# Changing a nanobody's interface with a Nitrobacteraceae membrane protein

The target is a membrane protein from Nitrobacteraceae, or possibly one domain of it.

Target sequence: MALFTVQPTELDRRVAQTIARHTNAALENVTETLTWGADEHVLFAAAVAWWLHSRRRDPPQRRYGDHILATTIVSTVLPHVLKKLVNQERPDRETAIGHKNGIPVSGRRLDAFPSGHAVHIGALASAASLLPGGQRRIAWALSGLLVTTRVVLLAHWVSDVAAGLAIGAITERLLRPFTLRPPSRPPRVRRRSPRRKEKITF

Starting nanobody, numbered sequentially along the chain: QVQLQESGGGLVQAGGSLRLSCAASGSLSSDDTMGWYRQAPGKEREFVAAIDSDGGADYADSVKGRFTISRDNAKNTVYLQMNSLKPEDTAVYYCAVSRDYPPYPDYWGQGTQVTVSS

Every structure and outcome here reflects a computational prediction of the interface rather than a laboratory measurement.

## Aspartate 52 to methionine

Q: Could changing aspartate 52 to methionine in CDR2 weaken the interaction?

A: Unlikely; it is predicted to strengthen it, and this variant replaces the starting design as the reference. Asp52 forms a salt bridge with target Arg181 and touches Pro182, whereas Met52 lies against both. An uncharged side chain may better suit the proline ring and the arginine's hydrocarbon stem.

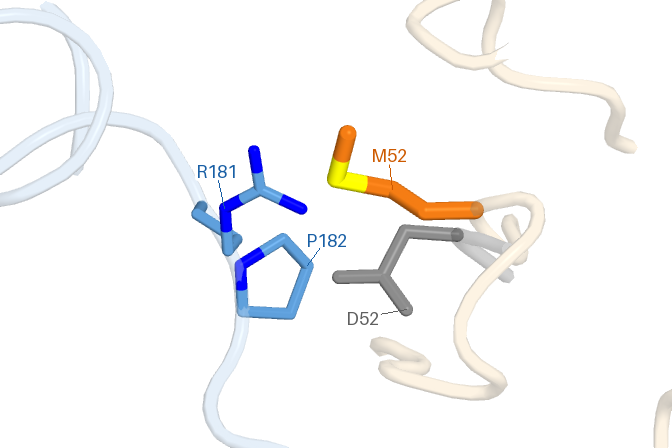
Aspartate 52 to methionine beside target Arg181 and Pro182, with the old side chain gray, the new one orange and target residues blue. These views use one predicted model apiece and draw its polar contacts as dashes; only those that persist from model to model count as bonds in the text.

## Alanine 57 to phenylalanine, tyrosine 59 to tryptophan

Q: Do alanine 57 to phenylalanine and tyrosine 59 to tryptophan together make the binder less effective?

A: Yes, predicted binding is weaker, so the reference stays. Before and after, these CDR2 positions only graze the target, 57 at Pro182 and Pro183, and 59 at Pro59. The binder shifts, and its Tyr104 leaves target Gln61. Added bulk may be responsible, but neither change is tested alone.

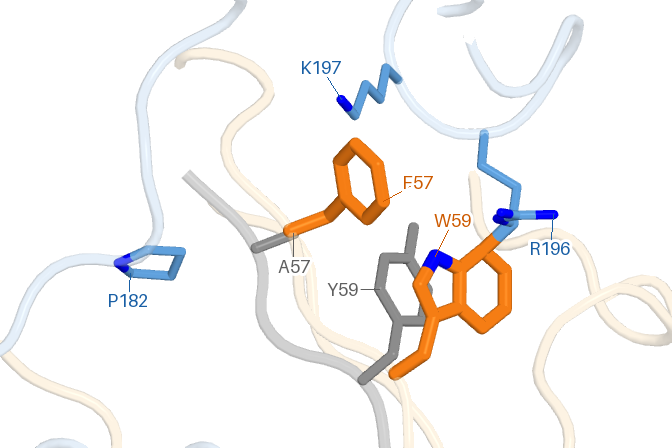
Alanine 57 to phenylalanine and tyrosine 59 to tryptophan, with target Pro182, Arg196 and Lys197.

## Methionine 52 to lysine

Q: Is there any binding benefit from methionine 52 to lysine?

A: None; it is a predicted liability and is dropped. Lys52 hydrogen-bonds to target Ser184 and the Pro182 backbone, but brings positive charge near Arg181. Binder Asp54 loses its salt bridge to that arginine, so repulsion probably outweighs the new bonds.

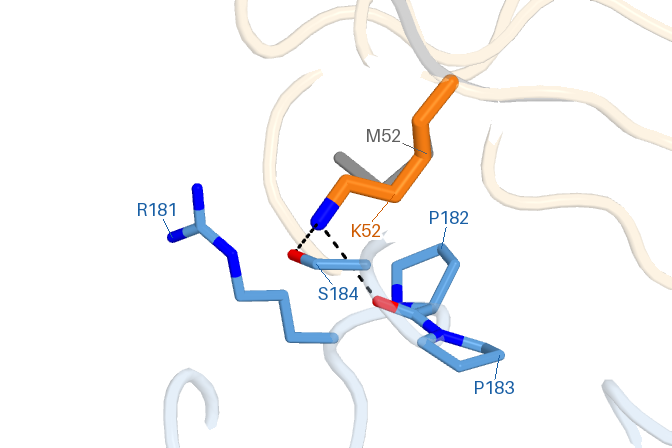
Methionine 52 to lysine near target Arg181, Pro182 and Ser184, with the old binder overlaid on the new pose.

## Glycine 56 to tyrosine, proline 102 to isoleucine

Q: Are glycine 56 to tyrosine and proline 102 to isoleucine tolerated without loss of affinity?

A: No, modelled affinity falls, and neither is kept. Tyr56 in CDR2 settles against target Ser184 and Arg185, while Ile102 in CDR3 touches Leu130 as proline does. However, binder Asp58 loses contact with target Pro182, and binder Tyr101 loses its hydrogen bond to target Arg181. Either change could be the cause.

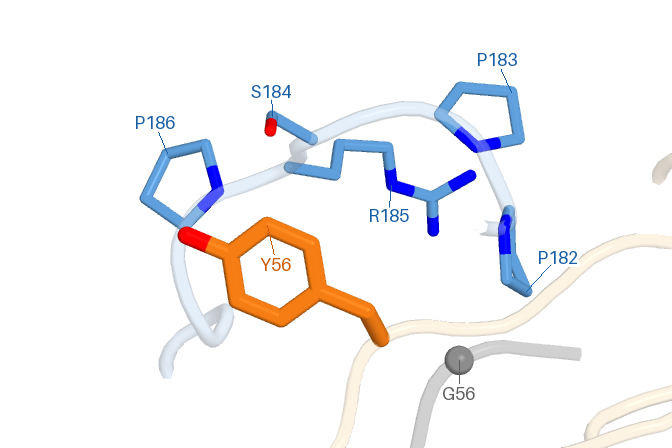
Glycine 56 to tyrosine beside target Pro182 through Pro186.

## Tyrosine 101 to proline

Q: What happens to binding when CDR3 carries tyrosine 101 to proline?

A: Binding is expected to deteriorate, so tyrosine stays. Tyr101 rests against target Arg176, Leu180 and Arg181 and hydrogen-bonds to the last. Proline reaches only Leu180, and binder Asp54 loses its salt bridge too. This surface seems to favor a broad ring with a polar tip.

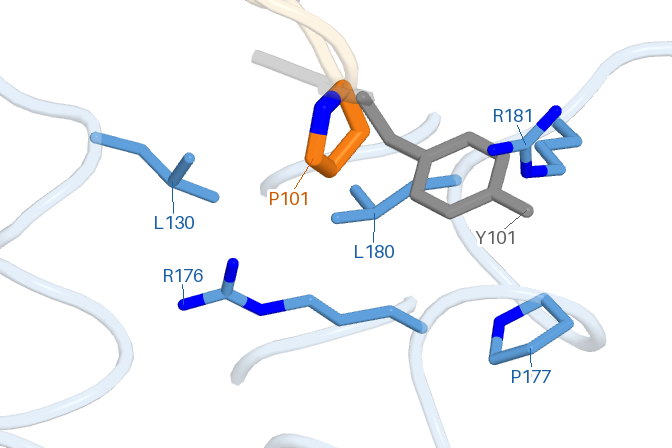
Tyrosine 101 to proline among target Arg176, Leu180 and Arg181.

## Aspartate 58 to isoleucine

Q: Could aspartate 58 to isoleucine in CDR2 weaken the interaction?

A: Unlikely; predicted binding stays similar, and the reference stands. Isoleucine gives up the salt bridge to target Arg63 but nestles against that residue and Pro60, retaining contact with Pro59 and Pro182. Nonpolar contact apparently compensates for the lost charge pair, perhaps helped by a new salt bridge from binder Asp100 to target Arg176.

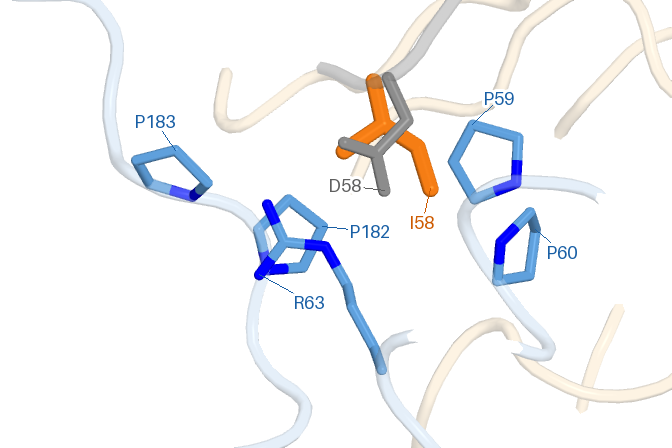
Aspartate 58 to isoleucine among target Pro59, Pro60, Arg63 and Pro182.

## Tyrosine 59 to lysine

Q: Does tyrosine 59 to lysine make the binder less effective?

A: No, it is predicted to bind about equally well, and the reference is unchanged. Tyr59 only brushes target Pro59, so there seems little to lose. Lysine approaches the similarly charged target Arg185 without evident cost.

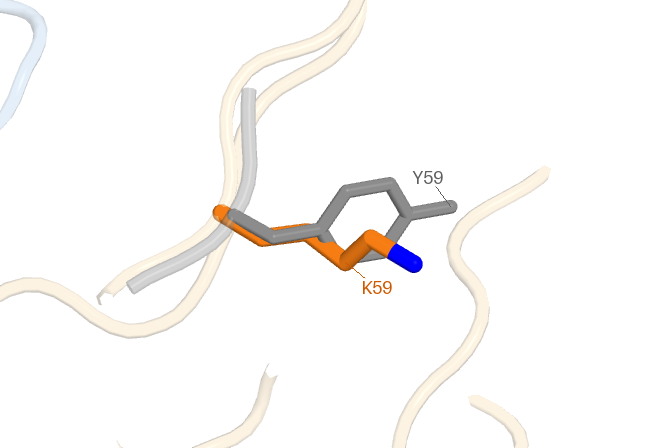
Tyrosine 59 to lysine, with no target residue near enough to draw.

## Proline 103 to methionine

Q: Does binding benefit from proline 103 to methionine in CDR3?

A: Neither benefit nor harm is predicted, so proline remains. Both residues touch target Pro60, Tyr64 and Leu130 and hydrogen-bond through their backbone to Gln61. Methionine also reaches Leu180, but binder Tyr104 loses contact with target Gln61, possibly an even trade.

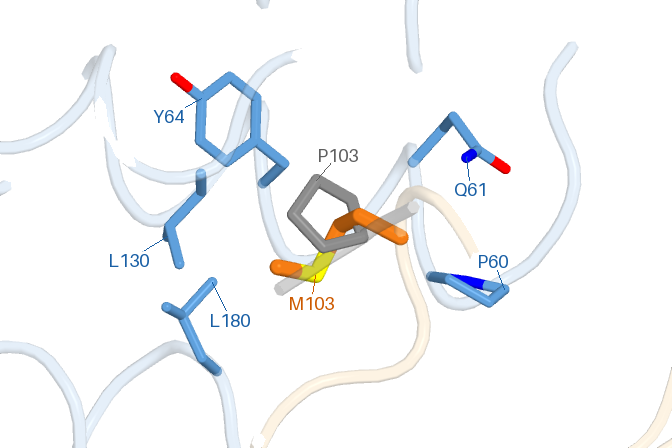
Proline 103 to methionine among target Pro60, Gln61, Tyr64, Leu130 and Leu180.

## Aspartate 58 to serine

Q: Is aspartate 58 to serine tolerated without loss of affinity?

A: No, predicted affinity drops sharply, and the change is discarded. Serine replaces the salt bridge to target Arg63 with a hydrogen bond and no longer rests on Pro59 or Pro182. Unlike isoleucine, it offers little nonpolar surface in exchange for the charge, which may explain the difference.

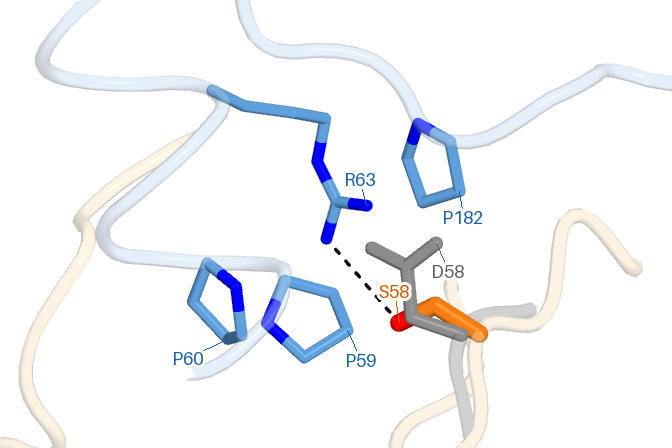
Aspartate 58 to serine near target Pro59, Arg63 and Pro182.

## Proline 103 to isoleucine

Q: How does binding respond to proline 103 to isoleucine?

A: Computed binding stays about level, and proline again remains. Isoleucine keeps the backbone hydrogen bond to target Gln61 and contacts with Tyr64 and Leu130, exchanging Pro60 for Leu180. The site appears to accept several nonpolar shapes.

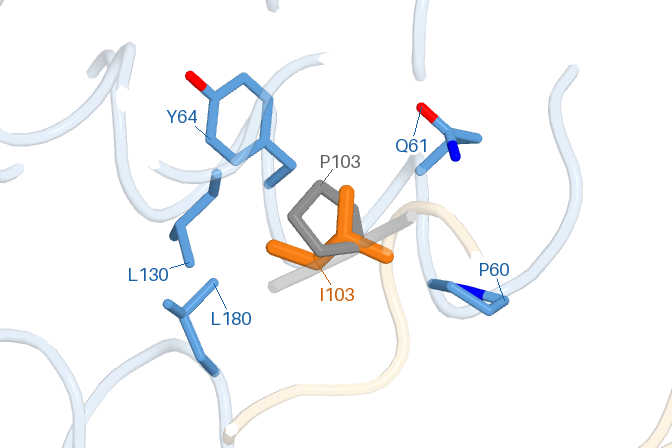
Proline 103 to isoleucine among target Gln61, Tyr64, Leu130 and Leu180.

## Proline 102 to serine

Q: Could proline 102 to serine weaken the interaction?

A: Unlikely; stronger binding is predicted, and Ser102 joins Met52 in the reference. Serine still touches target Leu130 and adds a hydrogen bond to its backbone, which proline cannot donate. That bond plausibly outweighs the contacts that binder Pro103 and Tyr104 lose with target Leu130 and Gln61, respectively.

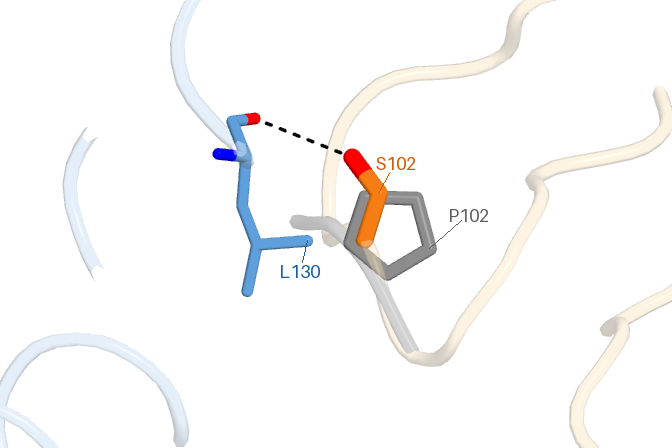
Proline 102 to serine beside target Leu130.

## Methionine 52 to serine

Q: Does methionine 52 to serine make the binder less effective?

A: No, modelled binding is about the same, and Met52 stays. Serine also lies against target Arg181 and Pro182. Since both aspartate and lysine fare worse than methionine, being uncharged may matter more here than length.

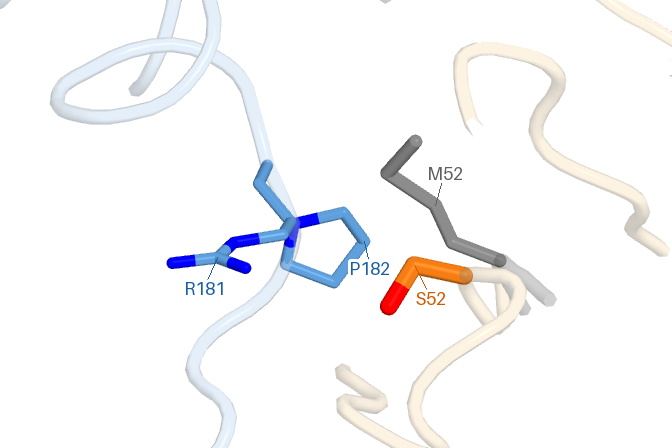
Methionine 52 to serine beside target Arg181 and Pro182.

## Aspartate 31 to threonine

Q: Is there any binding benefit from aspartate 31 to threonine in CDR1?

A: The prediction shows no gain or loss, and the change is not kept. Neither residue makes a lasting contact with the target, which likely explains this.

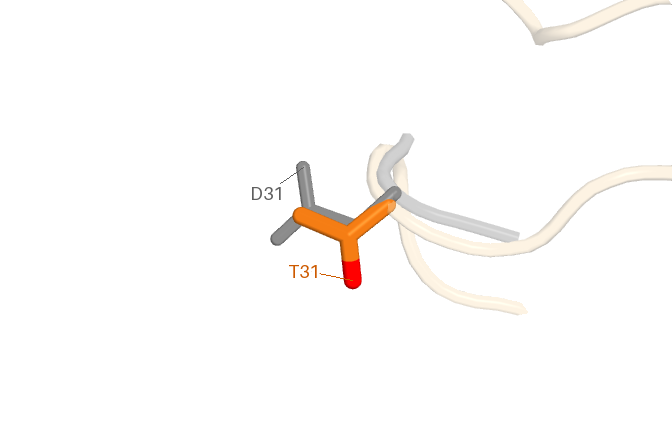
Aspartate 31 to threonine, with no target residue close enough to show.

## Aspartate 58 to methionine, aspartate 100 to leucine

Q: Are aspartate 58 to methionine and aspartate 100 to leucine tolerated without loss of affinity?

A: Yes, predicted affinity even improves, and both enter the reference. Met58 trades the salt bridge for a fit against target Pro59, Pro60, Arg63 and Pro182. Leu100 in CDR3, like aspartate, only skims the target. Its neighbor Arg99 gains hydrogen bonds to the backbone of target Ser129 and Leu130, despite nearing the positive Arg136. Neither change can be credited alone.

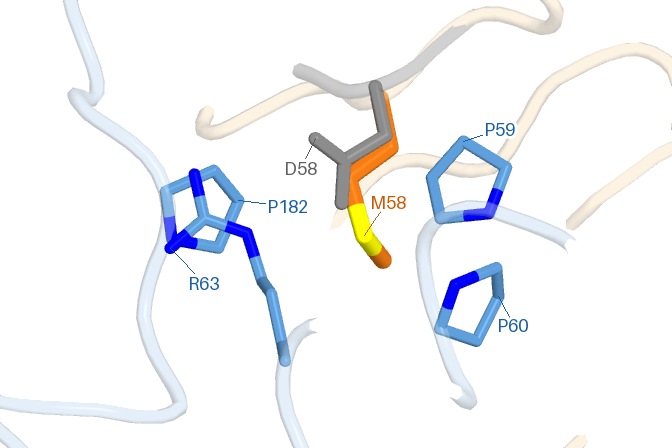
Aspartate 58 to methionine among target Pro59, Pro60, Arg63 and Pro182.

## Methionine 52 to tyrosine, serine 102 to tyrosine

Q: What happens to binding with both methionine 52 to tyrosine and serine 102 to tyrosine?

A: It is predicted to deteriorate, so the reference holds. Tyr52 keeps methionine's contacts and adds a hydrogen bond to the backbone of target Leu180. Tyr102 leans on target Leu130 without serine's hydrogen bond, and binder Arg99 loses its bonds to the target backbone. Crowding near Leu130 is plausible, though the two changes cannot be separated.

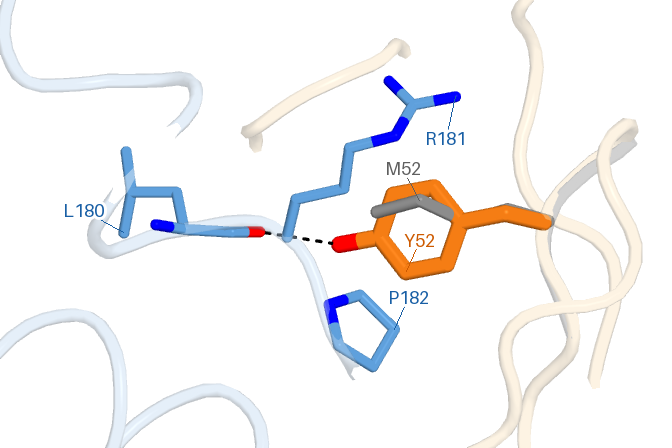
Methionine 52 to tyrosine near target Leu180, Arg181 and Pro182, with the old binder overlaid on the new pose.

## Leucine 100 to glutamine

Q: Could leucine 100 to glutamine weaken the interaction?

A: Yes, weaker binding is predicted, and leucine stays. Both side chains make only glancing contact, yet with glutamine binder Arg99 loses its hydrogen bonds to target Ser129 and Leu130. A new salt bridge from binder Asp31 to target Arg181 apparently cannot compensate. Leucine may act indirectly, by positioning CDR3.

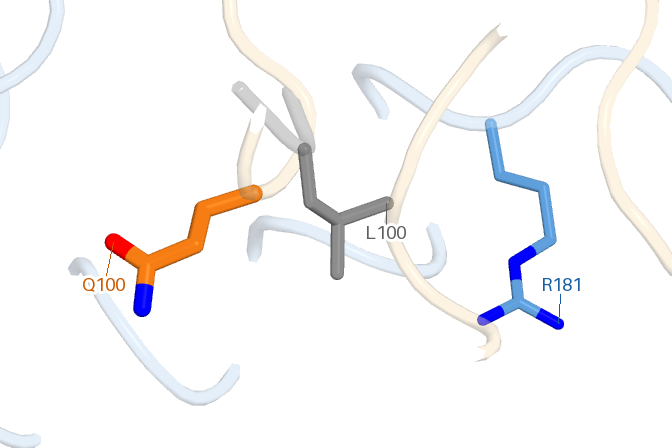
Leucine 100 to glutamine near target Arg181.

## The resulting design

The best design carries aspartate 52 to methionine, aspartate 58 to methionine, aspartate 100 to leucine and proline 102 to serine. Its predicted binding is far better than that of the starting nanobody, and its interface is modelled with confidence.

Final sequence: QVQLQESGGGLVQAGGSLRLSCAASGSLSSDDTMGWYRQAPGKEREFVAAIMSDGGAMYADSVKGRFTISRDNAKNTVYLQMNSLKPEDTAVYYCAVSRLYSPYPDYWGQGTQVTVSS

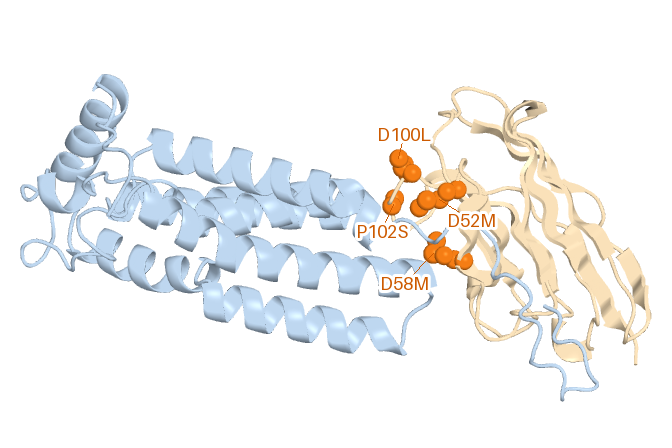
The final complex, with the target pale blue, the binder pale orange and the changed side chains as orange spheres.

## What this target wants from a binder

In CDR2, the predictions favor uncharged side chains against the target's prolines and arginine stems: methionine or serine at 52, and methionine at 58 when paired with Leu100. Binder Asp54 supplies a salt bridge to target Arg181, and framework Phe47 covers target Asp58, Pro59 and Pro60, though neither binder position is varied.

In CDR3, they favor leucine at 100, tyrosine at 101 and a small hydrogen-bond donor at 102, with Arg99 and Ser102 engaging the target backbone around Leu130. Position 103 accepts proline, methionine or isoleucine, and binder Tyr104 rests against target Gln61, Leu131 and Pro132.

The predictions argue against charge at 52, proline at 101, glutamine at 100 and especially serine at 58. They also disfavor the bulkier pairs tried at 57 and 59, 56 and 102, and 52 and 102.